User: What surface of the target does this minibinder cover? The target is a lipocalin-like domain-containing protein.

Target sequence: MLKSAFTSIRSVGIILFLITGGISSYAFQCYTDKQQCLTWSNGCLDQAYDYSTEAQLKKWDISITNDCFLRFRKTYNNGKQEYYSFKLNRFSDLDYWGTAHSGLLRIKTQANDIIVQTYNDPKGNIDSMTTVLSIPAKNMEPERLDSLRQALLQLKML

Starting binder: FSIEELKIIIALLEMQIHLLERQIEASEEWGEPPVLKRAKATKKILKEVREDLAEAREELAKKQ

Computed backbone of the complex, before any changes:
Amino acid sequence: MLKSAFTSIRSVGIILFLITGGISSYAFQCYTDKQQCLTWSNGCLDQAYDYSTEAQLKKWDISITNDCFLRFRKTYNNGKQEYYSFKLNRFSDLDYWGTAHSGLLRIKTQANDIIVQTYNDPKGNIDSMTTVLSIPAKNMEPERLDSLRQALLQLKML
Amino acid sequence: FSIEELKIIIALLEMQIHLLERQIEASEEWGEPPVLKRAKATKKILKEVREDLAEAREELAKKQ
């Protein structure tokens, strides 16, 4: 009677909650996996870039956008700016030359996929394309390098 | 131009269009005034190259 009807209403509510929760968890996981990969990759690149080896550097930024563009910008004290970008669907491999403490991170593309643009260059501005983006890097342990490679490969597929 | 020369010219123009389109996409992704100004100039070049490609394709069709 009242107790049985009350129990049936609670059971229906629990079932609806589980169904709704399951659907929301699935959709959230798909979105979260991409955002977690972007957040981790951006943090890794930001921490790995060894700007202390760059002469006369005023500021810089490196990031992967939500549209999976990898972007790297350097601004020098003389006002020169260097802009590097490519879409991660053209990413081919990640290579590293040096020690875990200090080295060169080489982000490779399938062809001339990296767009290079300079501004305020006393030697003349360039607008060209290249295959490999070389970034001075620090604290790049083998496991961290492998994790970054896998994250970039995952973002390439999106 | 010969048929073979026109085919080479068309392939080079198609490659140039592809490169120009990628440069424009990247410039718009940056979205900053100096980069967008350069993209405007690139779009004018792209229009001219597309016209050249259309002319080359038309010329090839006349010879075949």

Model: It covers a face made mostly of strands, where the target's Phe69, Tyr83, Ile115, Tyr119 and Met129 lie among charged residues such as Arg71, Arg73 and Asp127. The binder meets it with two helices and their connecting loop. It has 64 residues, so any higher number belongs to the target.

All structures and binding effects here are computed, not measured, and may be mistaken. Each variant is built on and compared with the reference, the best design so far.

User: What happens with glutamate 29 to tyrosine plus tryptophan 30 to valine?

Model: The pair is predicted to be damaging. In the binder's first helix, Glu29 hydrogen-bonds to the target's Thr65, while Trp30 rests against Arg71, Phe72, Arg73 and Tyr83. The variant has no reliable pose. Valine probably covers less of that patch, but the swaps' effects cannot be separated. The start remains the reference.

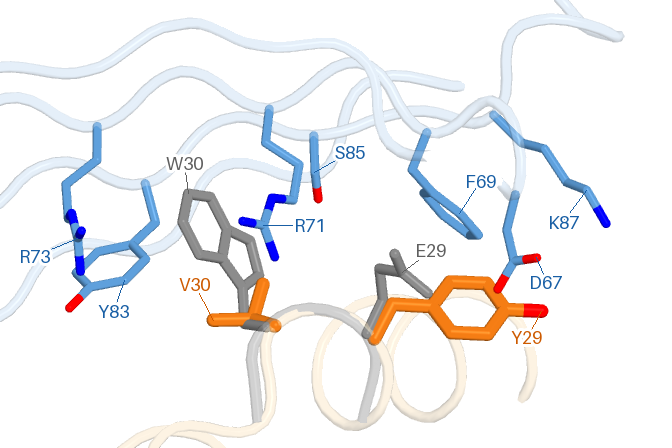
Glutamate 29 to tyrosine and tryptophan 30 to valine are overlaid on the earlier pose, with old side chains gray, new ones orange and target residues, including Phe69, Arg71 and Tyr83, blue. The close-ups each come from a single predicted structure, whose polar contacts are dashed; the description keeps to bonds found in a majority of the models.

User: And leucine 19 to phenylalanine?

Model: This swap is predicted to be advantageous and enters the reference. Both side chains reach from the first helix to the target's Met129, and the larger ring may fit better against that flexible, nonpolar residue. The binder's Trp30 also gains contact with Ser85.

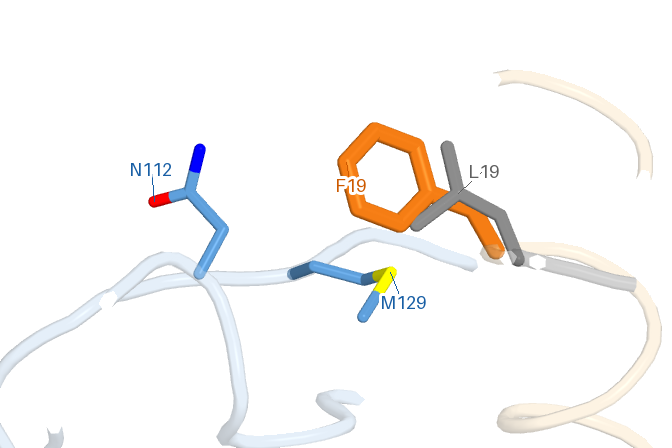
Leucine 19 to phenylalanine is shown beside target Asn112 and Met129.

User: What about glutamate 32 to arginine with arginine 38 to glycine?

Model: Together they are predicted to be severely damaging, so neither stays. The binder's loop residue Glu32 forms a salt bridge with Arg73 and a hydrogen bond with Tyr83. Its Arg38, in the second helix, lies against Tyr119 and hydrogen-bonds to the backbone of Thr118 and Ile126. The variant cannot be placed confidently. Plausibly, the new arginine repels Arg73 while glycine forfeits those backbone bonds.

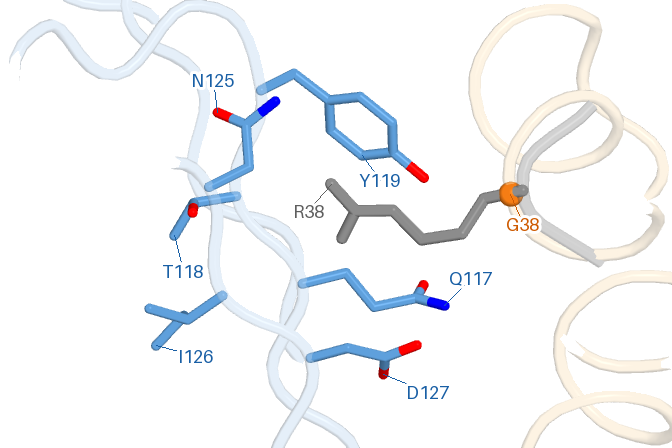
Arginine 38 to glycine is overlaid on the earlier pose near target Thr118, Tyr119 and Ile126.

User: Tryptophan 30 to tyrosine, with glutamate 32 to glutamine?

Model: This variant is predicted to be very damaging and is set aside. No dependable pose emerges, although both swaps look conservative. Tyrosine may cover less of the target's patch around Arg71, and neutral glutamine cannot keep the salt bridge to Arg73. Either or both could matter.

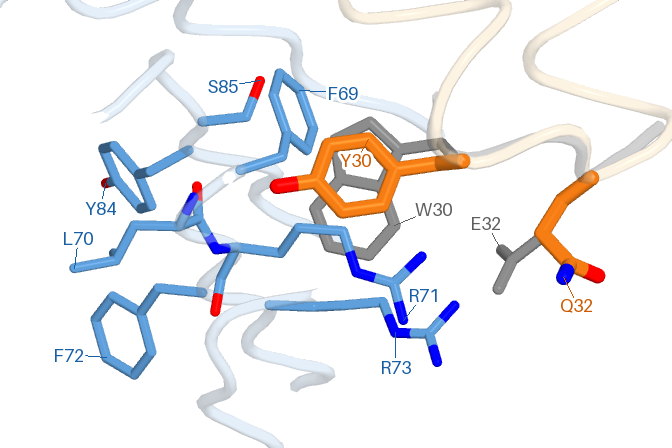
Tryptophan 30 to tyrosine and glutamate 32 to glutamine are overlaid on the earlier pose near target Arg71, Phe72 and Arg73.

User: How does glutamate 29 to methionine fare?

Model: It is predicted to be advantageous and is carried forward. The binder's Glu29 touches Phe69 but sits near the target's similarly negative Asp67. Methionine keeps Phe69 and adds packing against Arg71, probably also relieving repulsion. Elsewhere, the binder's Gln23 gains a hydrogen bond to Asp127.

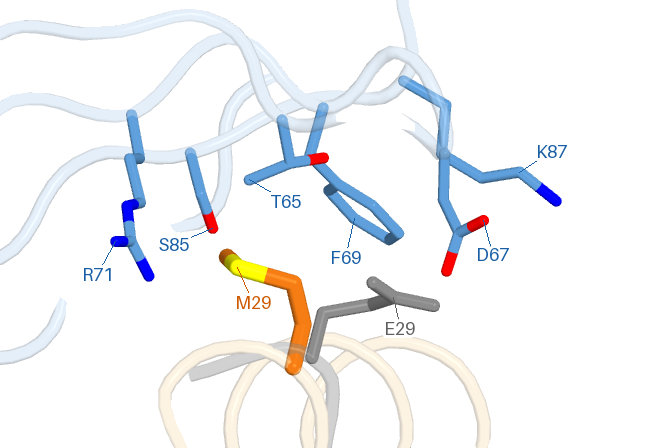
Glutamate 29 to methionine is shown with target Asp67, Phe69 and Arg71.

User: Arginine 22 to glutamine?

Model: The swap is predicted to be tolerated, without gain, so the reference keeps arginine. From the first helix, Arg22 forms a salt bridge with the target's Asp113 and bonds to its backbone. Glutamine only grazes Asp113, Ile115 and Met129, suggesting those bonds add little overall.

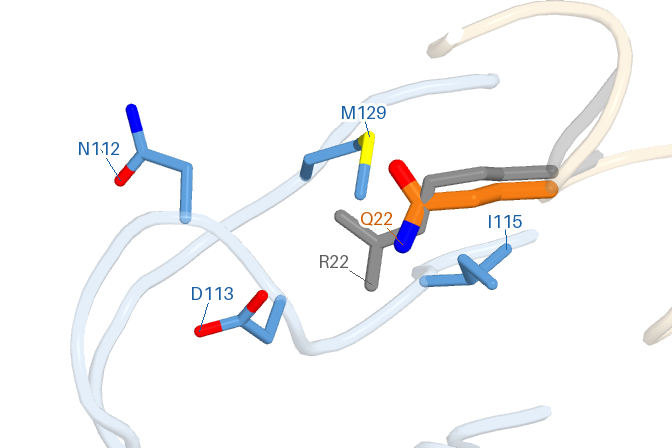
Arginine 22 to glutamine is shown with target Asp113, Ile115 and Met129.

User: What does arginine 38 to proline do?

Model: It is predicted to be highly damaging, and arginine stays. In the reference, Arg38 pairs with the target's Asp127, besides its backbone bonds and Tyr119 contact. The variant has no trustworthy pose. Proline cannot supply those polar interactions and may also distort the helix.

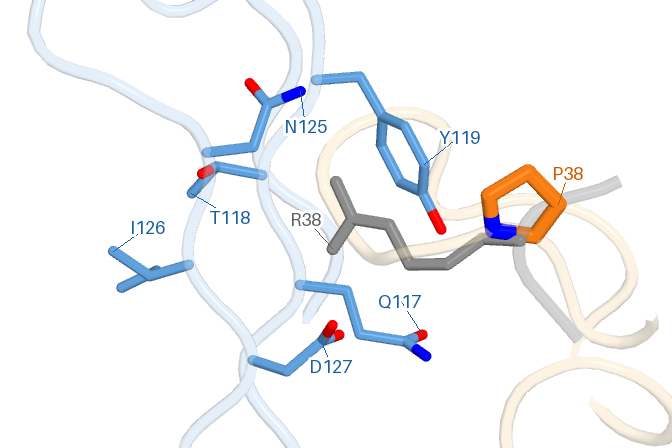
Arginine 38 to proline is overlaid on the earlier pose near target Thr118, Tyr119 and Asp127.

User: And alanine 26 to tyrosine with tryptophan 30 to aspartate?

Model: The combination is predicted to be damaging and is dropped. In the first helix, Ala26 touches the target's Ile115, whereas tyrosine also reaches Met129 and bonds to Asp113. Aspartate trades tryptophan's broad packing for a salt bridge to Arg71 and hydrogen bonds to Tyr83 and Ser85. However, the pose shifts, and the binder's Arg22 loses contacts with Asp113 and approaches the positive Arg90. The new bonds apparently do not compensate for the altered fit.

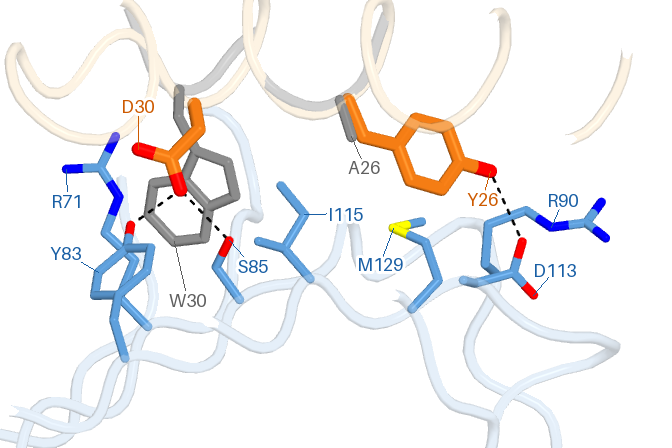
Alanine 26 to tyrosine and tryptophan 30 to aspartate are shown near target Arg71, Tyr83 and Asp113, with the old binder overlaid on the new pose.

User: Proline 34 to glutamine?

Model: This is predicted to be strongly advantageous, giving a new reference. Proline, in the second helix, only brushes the target's Tyr119. Glutamine settles against that ring and hydrogen-bonds to Gln81 and Tyr83, which likely explains the gain. It comes even though the binder's Arg22 loses its contacts with Asp113.

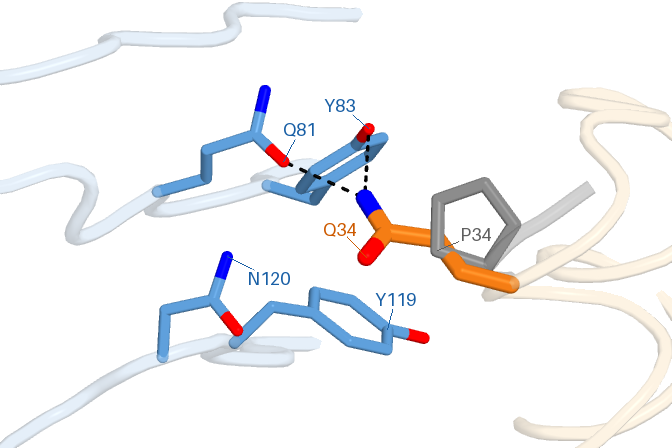
Proline 34 to glutamine is shown with target Gln81, Tyr83 and Tyr119.

User: What about alanine 11 to isoleucine?

Model: It is predicted to be neutral, and the reference stands. Neither side chain at this first-helix position makes lasting contact with the target, so the extra bulk presumably has nothing to engage.

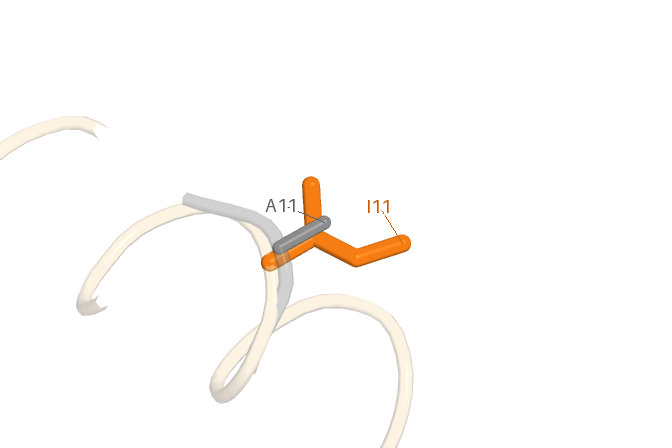
Alanine 11 to isoleucine is shown with no target residue near enough to draw.

User: Glutamate 25 to arginine, together with glutamate 32 to asparagine?

Model: These swaps are predicted to be severely damaging and are not kept. The binder's Glu25, in the first helix, touches Phe69 and pairs with Lys87, while its Glu32 pairs with Arg73. The variant's placement is uncertain. Removing both acids opposite positive target residues is a likely cause, though their shares are unknown.

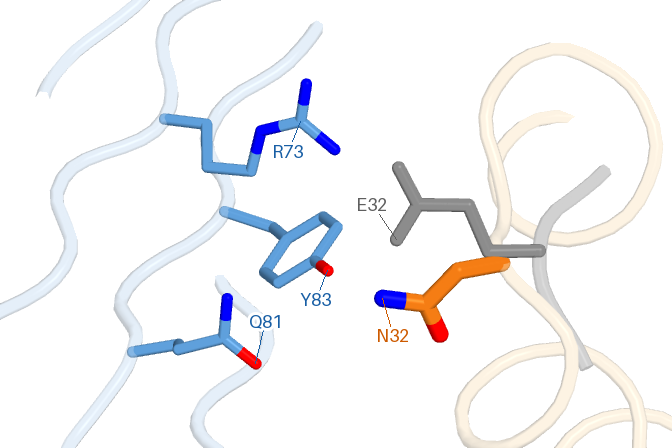
Glutamate 32 to asparagine is overlaid on the earlier pose near target Arg73, Gln81 and Tyr83.

User: How about glutamine 23 to valine with methionine 29 to asparagine?

Model: The pair is predicted to be advantageous, and both join the reference. In the first helix, Gln23 by now only skims the target, whereas valine sits against Ile115 and Asp127. Asparagine retains methionine's Phe69 contact and hydrogen-bonds to Asp67 and Arg71, as a neutral amide can with either charge. The binder's Phe19 also gains Ile115 and Asp127, and its Arg22 bonds to the backbone of Asn112. Neither swap can be credited alone.

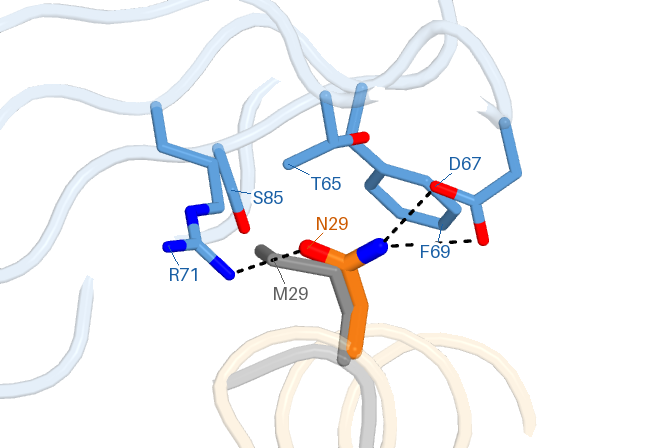
Methionine 29 to asparagine is shown with target Asp67, Phe69 and Arg71.

User: Arginine 38 to isoleucine?

Model: This swap is predicted to be very damaging, so arginine remains. Isoleucine still touches the target's Tyr119 but loses the Asp127 salt bridge and the backbone bonds to Thr118 and Ile126. The binder's Phe19 also slips off Ile115. Nonpolar contact alone seems insufficient at position 38.

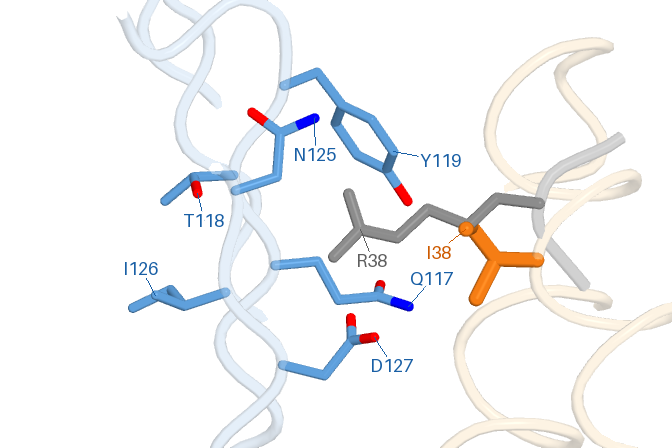
Arginine 38 to isoleucine is shown with target Thr118, Tyr119, Ile126 and Asp127.

User: And glutamine 34 to methionine?

Model: It is predicted to be tolerated, leaving the reference unchanged. Methionine gives up the hydrogen bonds to the target's Gln81 and Tyr83 but lies against both Tyr83 and Tyr119. Packing can apparently substitute for those bonds.

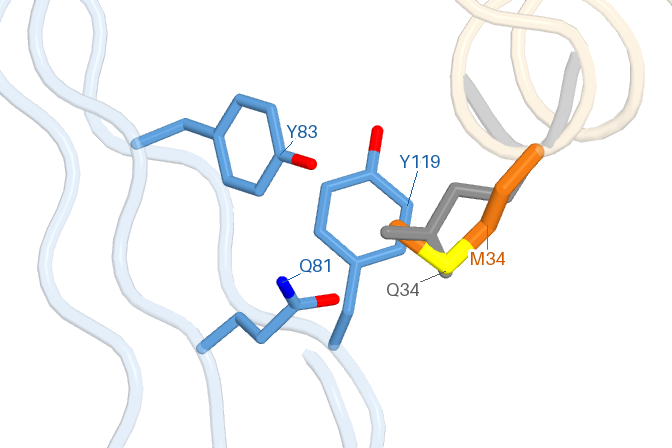
Glutamine 34 to methionine is shown with target Gln81, Tyr83 and Tyr119.

User: What does tryptophan 30 to valine do alone?

Model: It is predicted to be highly damaging, and tryptophan stays. Valine keeps only the target's Tyr83, losing Arg71, Phe72, Arg73 and Ser85, and the binder's Gln34 loses its bond to Tyr83. This suggests that the large ring's breadth matters.

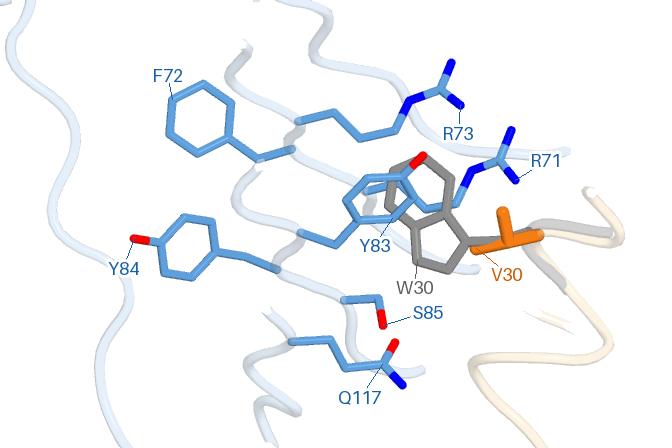
Tryptophan 30 to valine is shown with target Arg71, Phe72, Arg73 and Tyr83.

User: Valine 35 to serine?

Model: The swap is predicted to be tolerated but does not displace the reference. Valine, in the second helix, rests on the target's Tyr83 and Tyr119. Serine scarcely reaches them, and the binder's Arg38 loses its bond to Ile126. The contacts do not explain why this costs so little.

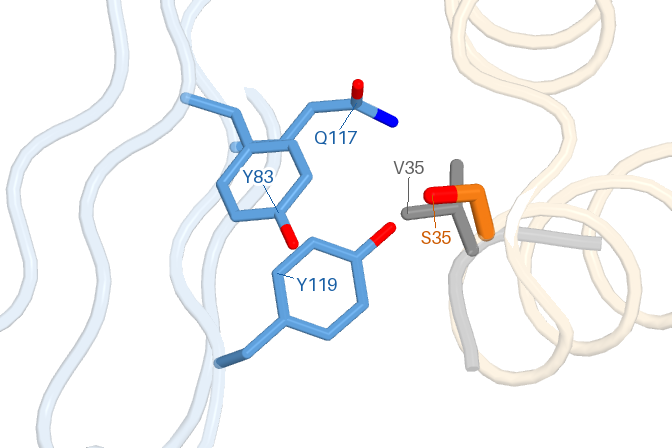
Valine 35 to serine is shown with target Tyr83, Gln117 and Tyr119.

User: Which design ranks highest overall?

Model: The one carrying Phe19, Val23, Asn29 and Gln34. It is predicted to be far better than the start, with a confidently modelled interface.

Final binder: FSIEELKIIIALLEMQIHFLERVIEASENWGEPQVLKRAKATKKILKEVREDLAEAREELAKKQ

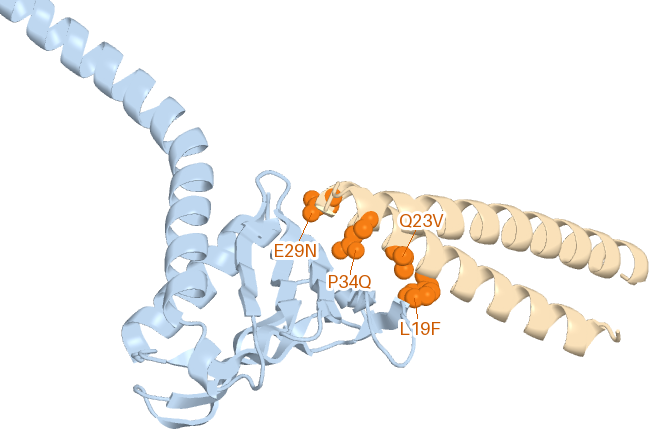
The whole final complex shows the target in pale blue and the binder in pale orange, with side chains that differ from the start as orange spheres.

User: So what does this target want from a binder?

Model: The predictions most clearly favor two binder anchors: Trp30, spread across the target's Arg71 to Arg73 and Tyr83, and Arg38, reaching Asp127 and the nearby backbone. They also favor acids at binder positions 25 and 32, facing Lys87 and Arg73, although that evidence comes only from paired swaps.

Around these, they favor phenylalanine at 19, glutamine or methionine at 34, and an uncharged residue at 29, either methionine or asparagine accompanied by valine at 23. Positions 11, 22 and 35 accept the swaps tried.

They argue against shrinking Trp30, replacing Arg38, removing the acid at 32 or placing one beside the target's Asp67. Even added hydrogen bonds may not pay when broad packing is lost and the pose shifts.